Mutational analysis of a nanobody against a PemK/MazF family toxin

The target was a bacterial type II toxin-antitoxin system toxin of the PemK/MazF family.

Target sequence: MIQPGEIYMADFGLAGPHPVIVVSREELNRGRYALVVVCTSARFAVRRKLSNCVAQCENILSLDQSQIDLVVGPIGRLDEESLRQVIKAIGYVIKSNCTPL

Starting nanobody (VHH), numbered sequentially along the chain: QVQLVESGGGLVQAGDSLTLSCAASGRIFSINNIGWFRQHPGKEREFVASILWSDGERYYADSVKGRFTISRDDVKNMVYLQMNSLKPEDTAVYYCAALVLVFYGHYFALPFYWGQGTQVTVSS

In silico complex, binder last:
């Protein structure tokens, strides 16, 4: 069972495998899908920060758990404080109408 | 910025041991996880091992459990991969990788960084 805060490799087909962080509650993770944040390359993330917006809104998606490498299992985890702050930031972003700024 | 520099790769025989090192510098306080991936010829990079920076929790791919050990030196900001009982299928370019979590006001970024890679070749 995947848990909030765990980091997994996920298969994105032609885009290849990427690390994802599970942010959905355990109750939702019992279903077919999970909400994840996709980790991006440092160069791309820095460019976005410098040019426009620090939000990673496009990195949040509903992922079919069949795409998550459960055989390998978790490759890392956010600590509780970091996960809480990430969840708070997601809540702030999604309370806006369309875009955060 | 986080910079990662690997060392310790080389040519060894099956059954040998080898230690890889990764020196981390820059904004190291933002590192959440750091560890190793490897890339076999013609394949995608695959996870090998990682360590959670805050409490030292360790993660391993099943193919290396019991043979590889990840460790860290917080003072020197070094991460090590001790590779024992090496097999020809361990032949790959090994990359140090770090997942960074950065907060900016109400937002966050989750970039990850790669080192340049170090070749490990295990002959029979």
């Amino acid at each position: 069972m995947i848990q909030p805060g765990e980091i997994y490799m996920a298969d994105f087909g032609l885009a290849g495998p990427h690390p994802v962080i599970v942010v959905s509650r355990e109750e939702l993770n019992r279903g077919r899908y999970a909400l994840v944040v996709v980790c991006t390359s440092a160069r791309f993330a820095v460019r976005r920060k410098l040019s426009n917006c620090v939000a990673q809104c496009e990195n949040i998606l509903s992922l079919d758990q069949s795409q998550i490498d459960l055989v390998v299992g978790p490759i890392g985890r956010l600590d509780e404080e970091s996960l809480r702050q990430v969840i708070k930031a997601i809540g702030y972003v999604i309370k806006s109408n369309c875009t955060p700024l | 910025q986080v910079q990662l520099v690997e060392s310790g790769g080389g040519l060894v025989q099956a059954g040998d041991s080898l230690t890889l090192s990764c020196a981390a510098s820059g904004r190291i306080f933002s590192i959440n996880n750091i560890g190793w991936f490897r890339q076999h010829p013609g394949k995608e990079r695959e996870f090998v091992a990682s360590i959670l920076w805050s409490d030292g929790e360790r993660y391993y791919a099943d193919s290396v459990k019991g043979r590889f050990t990840i460790s860290r030196d917080d003072v020197k900001n070094m991460v090590y991969l001790q590779m024992n009982s090496l097999k020809p299928e361990d032949t790959a370019v090994y990359y140090c990788a770090a997942l960074v979590l950065v907060f900016y006001g109400h937002y966050f970024a989750l970039p990850f960084y790669w080192g340049q890679g170090t070749q490990v070749t295990v002959s029979s």

All structures and effects described here are predictions from a structural model and have not been verified by experiment.

1. The first candidate was N33K+Y107S+L110I. In the starting binder, N33 (CDR1) hydrogen-bonded to the target's I75 backbone, while in CDR3, Y107 touched target Y92 and V93, and L110 touched I21, V37 and C39. In summary, the prediction was a large setback. No reliable complex emerged. The added charge, lost ring or altered branching could each have contributed, and the starting design remained the parent sequence.

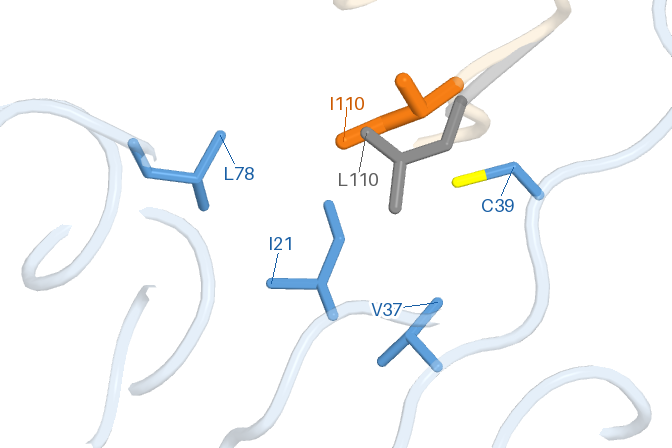
L110I overlaid on the parent's pose near target I21, V37 and C39, with the old side chain gray, the new one orange and target residues blue. Dashes in these pictures mark polar contacts in a single prediction; the description keeps to bonds found in a majority of the models.

2. L110V alone shortened the CDR3 leucine lying against target I21, V37 and C39. The variant was scored, and the computed verdict was strongly detrimental. Its binding pose was uncertain. With the surrounding loop as it stood, a shorter, beta-branched residue may have fitted this hydrophobic patch poorly.

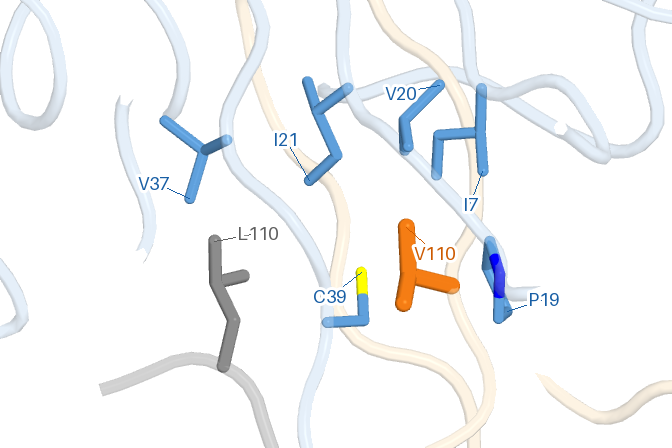
L110V overlaid on the parent's pose near target I21, V37 and C39.

3. L99Y+Y113I changed both ends of CDR3, where L99 contacted target C39 and Y113 contacted A42. Introduced into this binder, the pair was a major setback for predicted binding. The candidate could not be placed reliably. Tyrosine may have been too bulky beside C39, although its effect was not separated from that of Y113I.

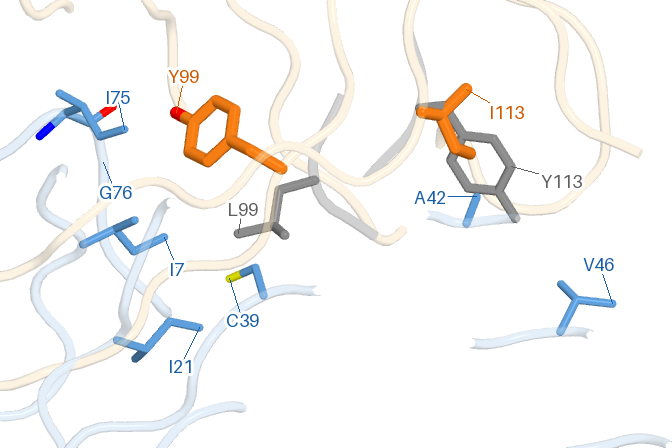
L99Y+Y113I overlaid on the parent's pose near target I21, C39 and A42.

4. L52N+V102S+H106G altered L52 (CDR2), which lay against target R77, and the CDR3 residues V102, with no stable contact, and H106, which touched target Y92. The outcome was a loss of predicted binding. The new asparagine hydrogen-bonded to the R77 backbone, but binder N32 lost its bond to that residue. S102 and G106 made no lasting contact, and Y107 left target Y92 and V93, suggesting that glycine had loosened the loop.

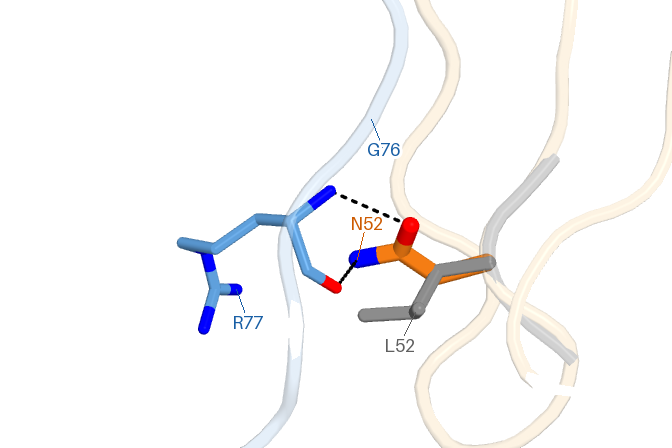
L52N beside target G76 and R77.

5. N32H+L52E+H106G replaced N32 (CDR1), which bonded to the target's R77 backbone and touched L78, along with L52 at target R77 and H106 at Y92. The computed result was a severe setback. No dependable pose was found. Glutamate might complement arginine, but binder D55 and E57 already formed salt bridges with R77, so further charge may have offered little to offset the other mutations.

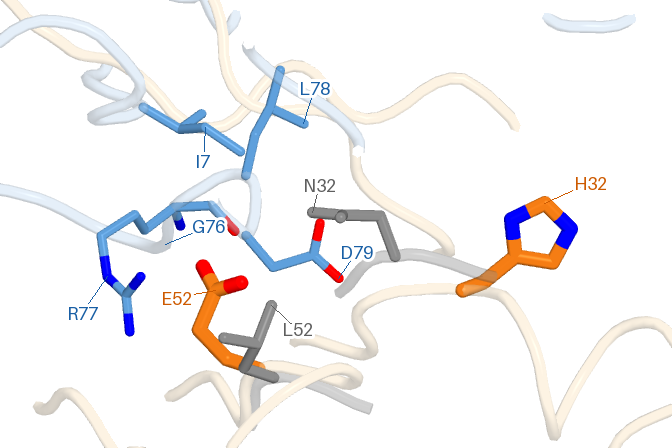
N32H+L52E overlaid on the parent's pose near target R77, L78 and D79.

6. P111D replaced the CDR3 proline resting on target A42. Once the variant was scored, the predicted verdict was beneficial. D111 still touched A42, and binder N32 lost its bond to the R77 backbone, so the contacts did not explain the gain. Removing proline's backbone constraint may have let the loop settle more favorably. This candidate became the parent sequence.

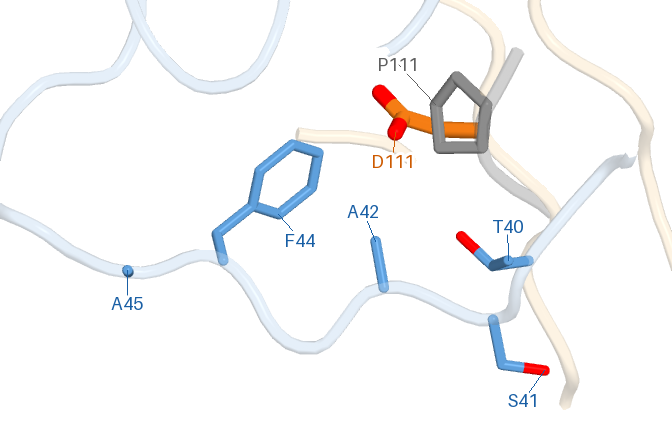
P111D near target T40, S41 and A42.

7. F103Y+H106Y+Y113M changed three CDR3 residues. F103 lay on target S82, Q85 and V86, H106 touched Y92, and Y113 now had no persistent partner. In this binder, the combination was a large setback for modelled binding. Y103 hydrogen-bonded to the backbone and side chain of S82 but left V86. Y106 touched target K88 and Y92, Y107 lost V93, and M113 stayed free. The new polar bonds apparently did not make up for lost hydrophobic packing.

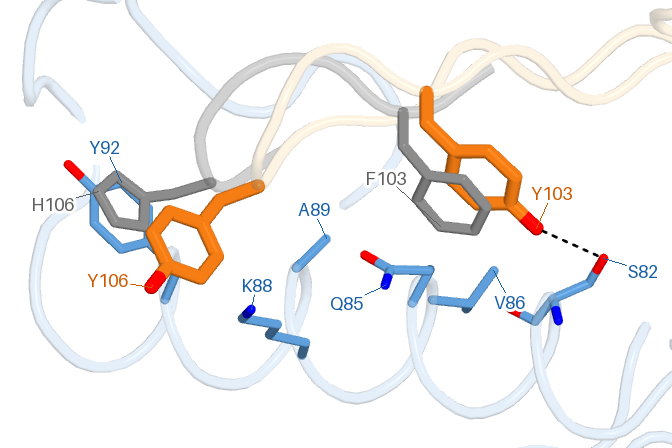
F103Y+H106Y near target S82, Q85, V86, K88 and Y92.

8. F103N+Y113V removed the ring covering target S82, Q85 and V86 and again changed the unengaged Y113. The outcome was a drop in computed binding. N103 hydrogen-bonded to Q85 but gave up the ring's packing, and V113 found no partner. Binder F108 also lost target Q56, and L110 lost C39. As with tyrosine, a polar group at 103 seemed a poor exchange for contact with V86.

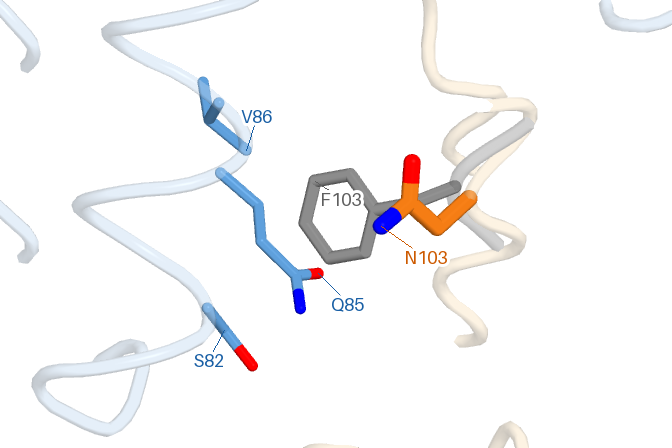
F103N near target S82, Q85 and V86.

9. Y107W+L110Y+D111E enlarged three CDR3 side chains. In the parent sequence, Y107 touched target V54, Y92 and V93, L110 touched I21 and C39, and D111 touched A42. The prediction amounted to a setback. W107 extended to target C53 and C57, while Y110 traded I21 for V37 and V38, and E111 only grazed T40. The bulkier loop may have sat less well despite its broader reach.

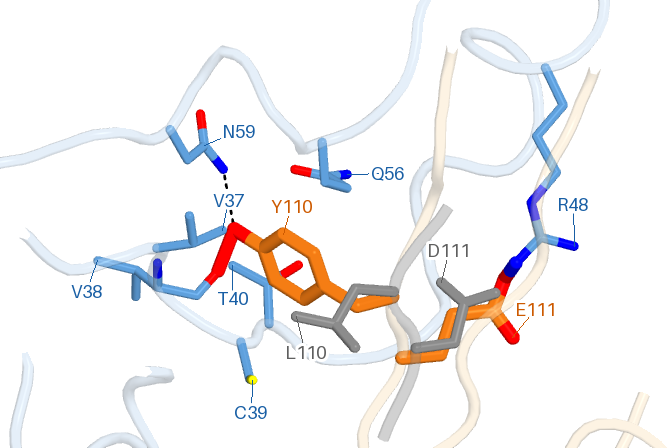
L110Y+D111E near target V37, V38, C39 and T40.

10. N33D+F112V changed N33 (CDR1), now bonded to the target's R77 backbone, and F112 (CDR3), which rested on P19. The variant was scored as strongly detrimental to predicted binding. No credible complex was obtained. Aspartate lacks asparagine's side-chain hydrogen-bond donor, and valine might not reach P19, so either mutation could have been responsible.

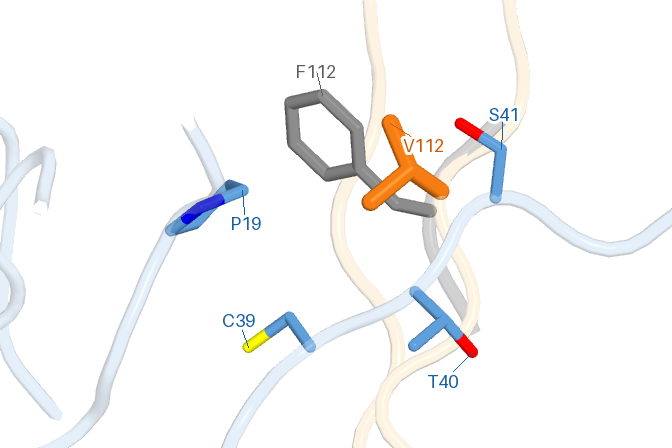
F112V overlaid on the parent's pose near target P19, C39 and T40.

11. Y104T+A109S+Y113F addressed lightly engaged CDR3 positions. Y104 brushed target C53, A109 brushed Q56, and Y113 made no stable contact. Introduced together, they were a roughly neutral change for predicted binding. T104 had no partner, S109 stayed marginally on Q56, and F113 took over target A42 from D111. L110 gained a backbone hydrogen bond to Q56. These small exchanges may have balanced out, and the parent sequence was kept.

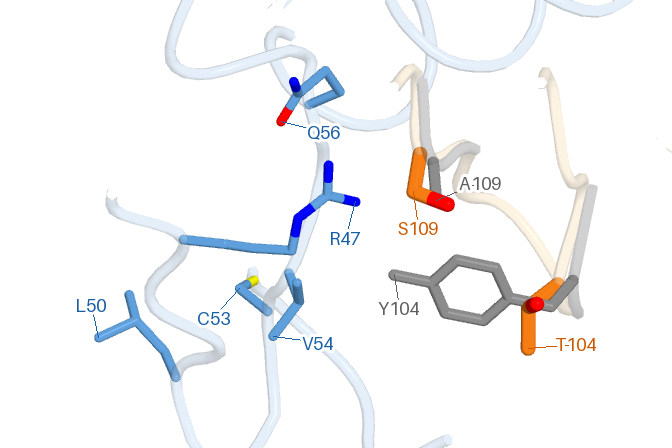
Y104T+A109S near target C53, V54 and Q56.

12. N32G+S54T+Y59R altered N32 (CDR1), which touched target L78, and two CDR2 residues: S54, bonded to target D79, and Y59, spanning P74, I75 and G76. The outcome was a large loss of modelled binding. The pose shifted, with G32 detached, T54 barely reaching R77 and R59 retaining only P74. Binder L99 and L110 both left target C39. Weakening these CDR1 and CDR2 supports probably unseated CDR3 as well.

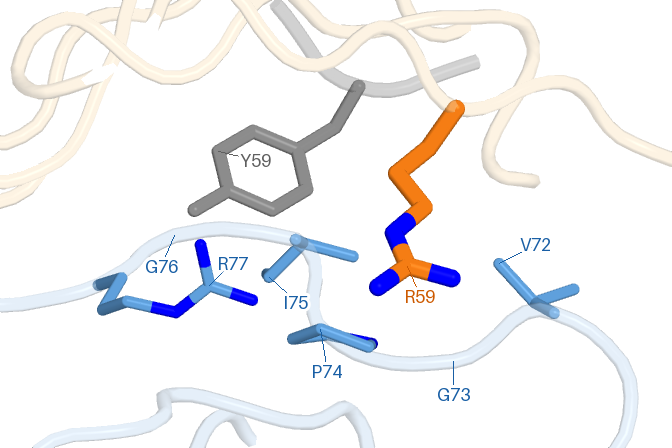
Y59R near target P74, I75, G76 and R77.

13. Y59L+H106F+Y113W replaced Y59 (CDR2) on target P74, I75 and G76, H106 (CDR3) on Y92, and the free Y113. Overall, the prediction was a major setback. L59 and F106 kept their predecessors' partners, and W113 gained none. The binder nevertheless moved, separating framework F37 from target M9, L99 from C39 and D111 from A42. Since the pose shifted with both replacements at 59, the flat tyrosine ring may have helped orient the binder.

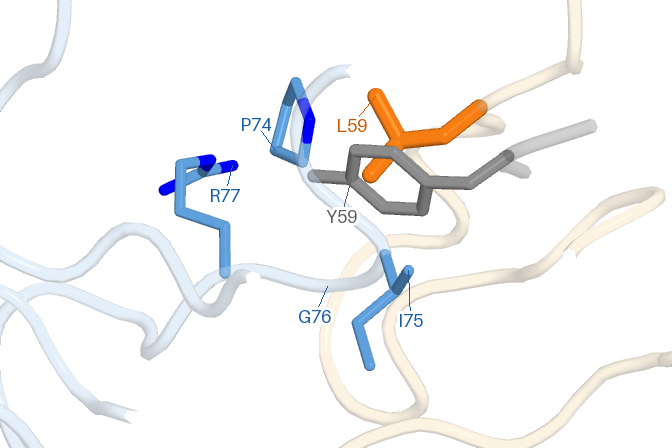
Y59L near target P74, I75 and G76.

14. Y104D+H106G changed the CDR3 residues that grazed target C53 and rested on Y92, respectively. On scoring, the computed verdict was strongly detrimental. D104 had no lasting partner, and G106 only skimmed the target's V54 and L101. The binder's own L101 lost target V86, and Y107 again lost Y92 and V93. This repetition pointed to glycine at 106 destabilizing the loop, though it was never tested alone.

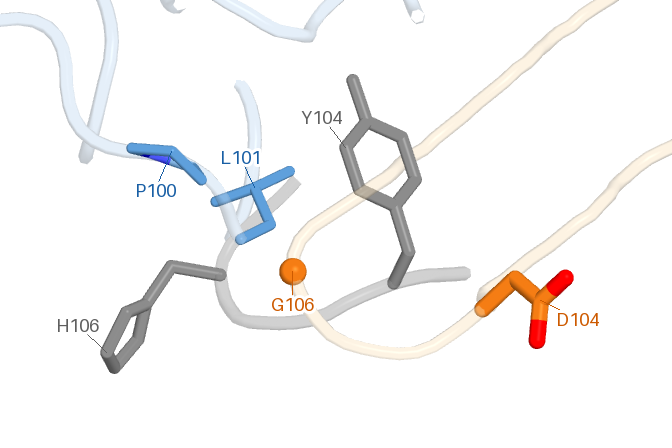
Y104D+H106G near target P100 and L101, with the old binder overlaid on the new pose.

15. N33L+V102E+H106F replaced N33 (CDR1), bonded to the target's R77 backbone, and the CDR3 residues V102, which was unengaged, and H106, on Y92. In this binder, the set was about neutral for expected binding. L33 lightly touched target I7, I75 and G76, E102 remained free, and F106 held Y92. Neither the hydrogen bond at 33 nor histidine itself at 106 appeared essential. The parent sequence was unchanged.

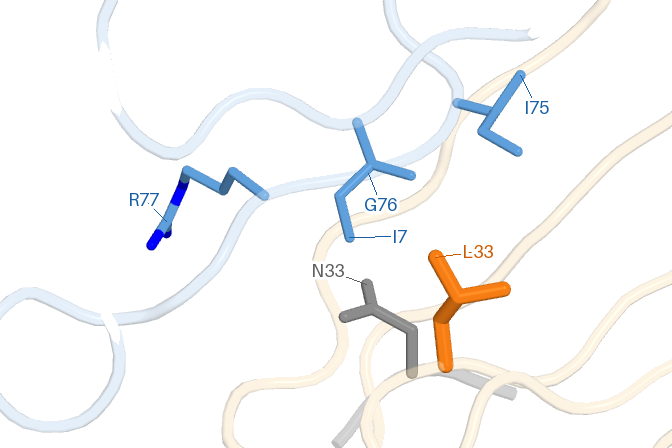
N33L near target I7, I75, G76 and R77.

16. L101W enlarged the CDR3 leucine seated against target L78 and V86. The outcome was a steep loss of predicted binding. W101 kept V86 but exchanged L78 for S82. Binder F103 lost target V86, F108 lost V37, and L110 lost C39. The indole was probably too large for this site and pushed neighboring hydrophobic residues away.

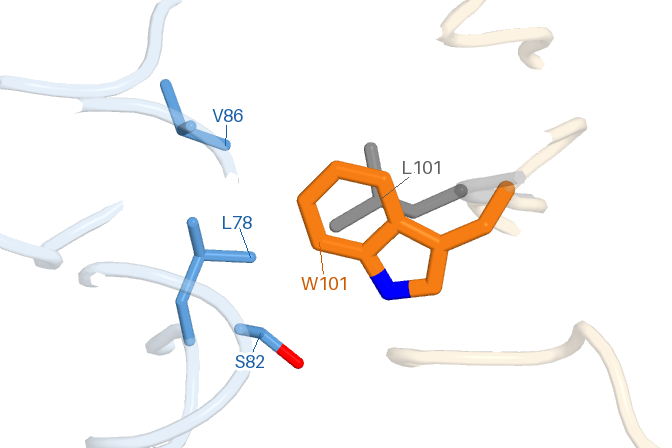
L101W near target L78, S82 and V86.

17. N33K+Y104F+A109M changed N33 (CDR1), bonded to the target's R77 backbone, and the CDR3 residues lightly touching target C53 and Q56. The modelled result was a large setback. The complex was again poorly defined, as it had been for every candidate with a charge at 33. That site may disfavor burying a charge, although the accompanying mutations could also have contributed.

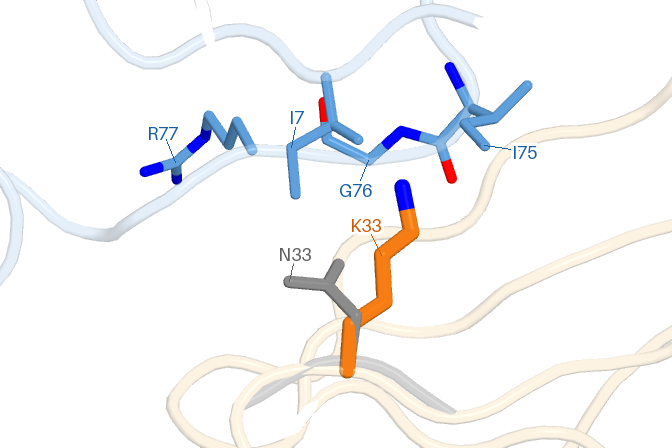
N33K overlaid on the parent's pose near target I7, I75, G76 and R77.

18. A109S+L110V changed adjacent CDR3 residues, A109 at the edge of target Q56 and L110 on I21 and C39. The variant was scored, with a beneficial predicted verdict. S109 made no stable contact, V110 kept only C39, and binder L52 gained target D79, which did little to explain the gain. Because L110V alone had been strongly unfavorable in the starting design, its effect likely depended on S109, D111 or both. This candidate became the parent sequence.

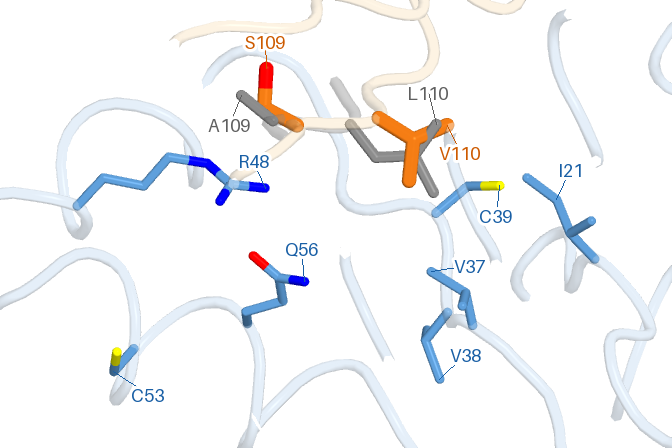
A109S+L110V near target I21, V37, C39 and Q56.

19. N33L+L52V+R58T altered N33 (CDR1), bonded to the target's R77 backbone, and the CDR2 residues L52, on target R77 and D79, and R58, with no regular partner. Introduced into this binder, the set was an improvement for predicted binding. L33 lay against target G76, V52 only brushed R77, and T58 remained free. The smaller valine may have made room for leucine near G76, but no mutation was isolated. This candidate was carried forward.

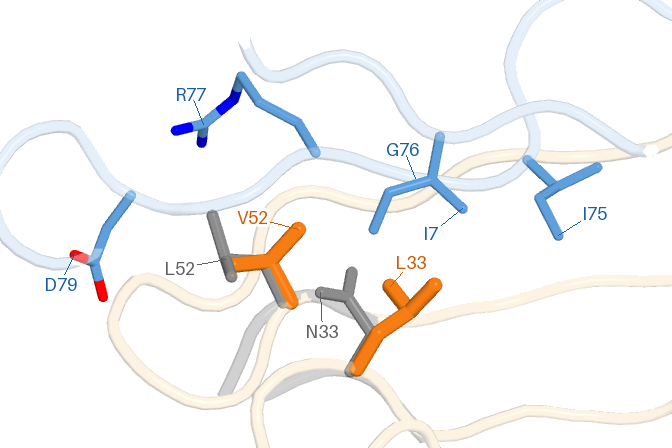
N33L+L52V near target I75, G76, R77 and D79.

The best design overall was candidate 19, carrying N33L+L52V+R58T+A109S+L110V+P111D. Its complex was modelled with confidence, and its predicted binding was far better than that of the starting nanobody.

Final sequence: QVQLVESGGGLVQAGDSLTLSCAASGRIFSINLIGWFRQHPGKEREFVASIVWSDGETYYADSVKGRFTISRDDVKNMVYLQMNSLKPEDTAVYYCAALVLVFYGHYFSVDFYWGQGTQVTVSS

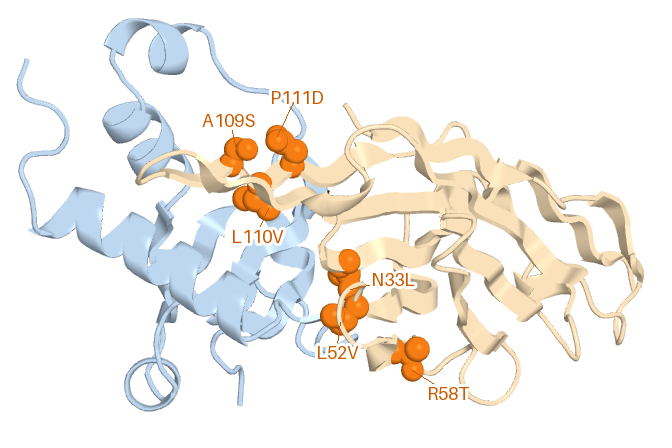
The whole final complex, with the target pale blue, the binder pale orange and side chains that differ from the start shown as orange spheres.

Against this target, the predictions favored a closely fitted, largely hydrophobic CDR3. Leucines suited binder position 99, against target I7, I21 and C39, and position 101, against L78 and V86. Aromatic residues carried much of the rest: F103 on target S82, Q85 and V86, H106 and Y107 on Y92, F108 on V37, V86, A89 and I90, and F112 on P19. Valine at 110 was favored alongside S109 and D111, where the backbones of V110 and F112 hydrogen-bonded to that of target T40.

Outside CDR3, the favored design kept Y59 across target P74 to G76, acidic D55 and E57 at R77, and the small polar S50 and S54 bonded to the I75 backbone and D79, respectively. N32 bonded to target S82, uncharged L33 sat at G76, and framework F37 and F47 covered M9 and I75, respectively.

The predictions disfavored tryptophan at binder position 101 and proline relative to aspartate at 111. With less certainty, since these came in combinations, they also disfavored charge at 33, loss of the ring at 59 or 112, tyrosine at 99 or 110, polar groups at 103 and glycine at 106. New hydrogen bonds generally did not compensate for disturbed hydrophobic packing.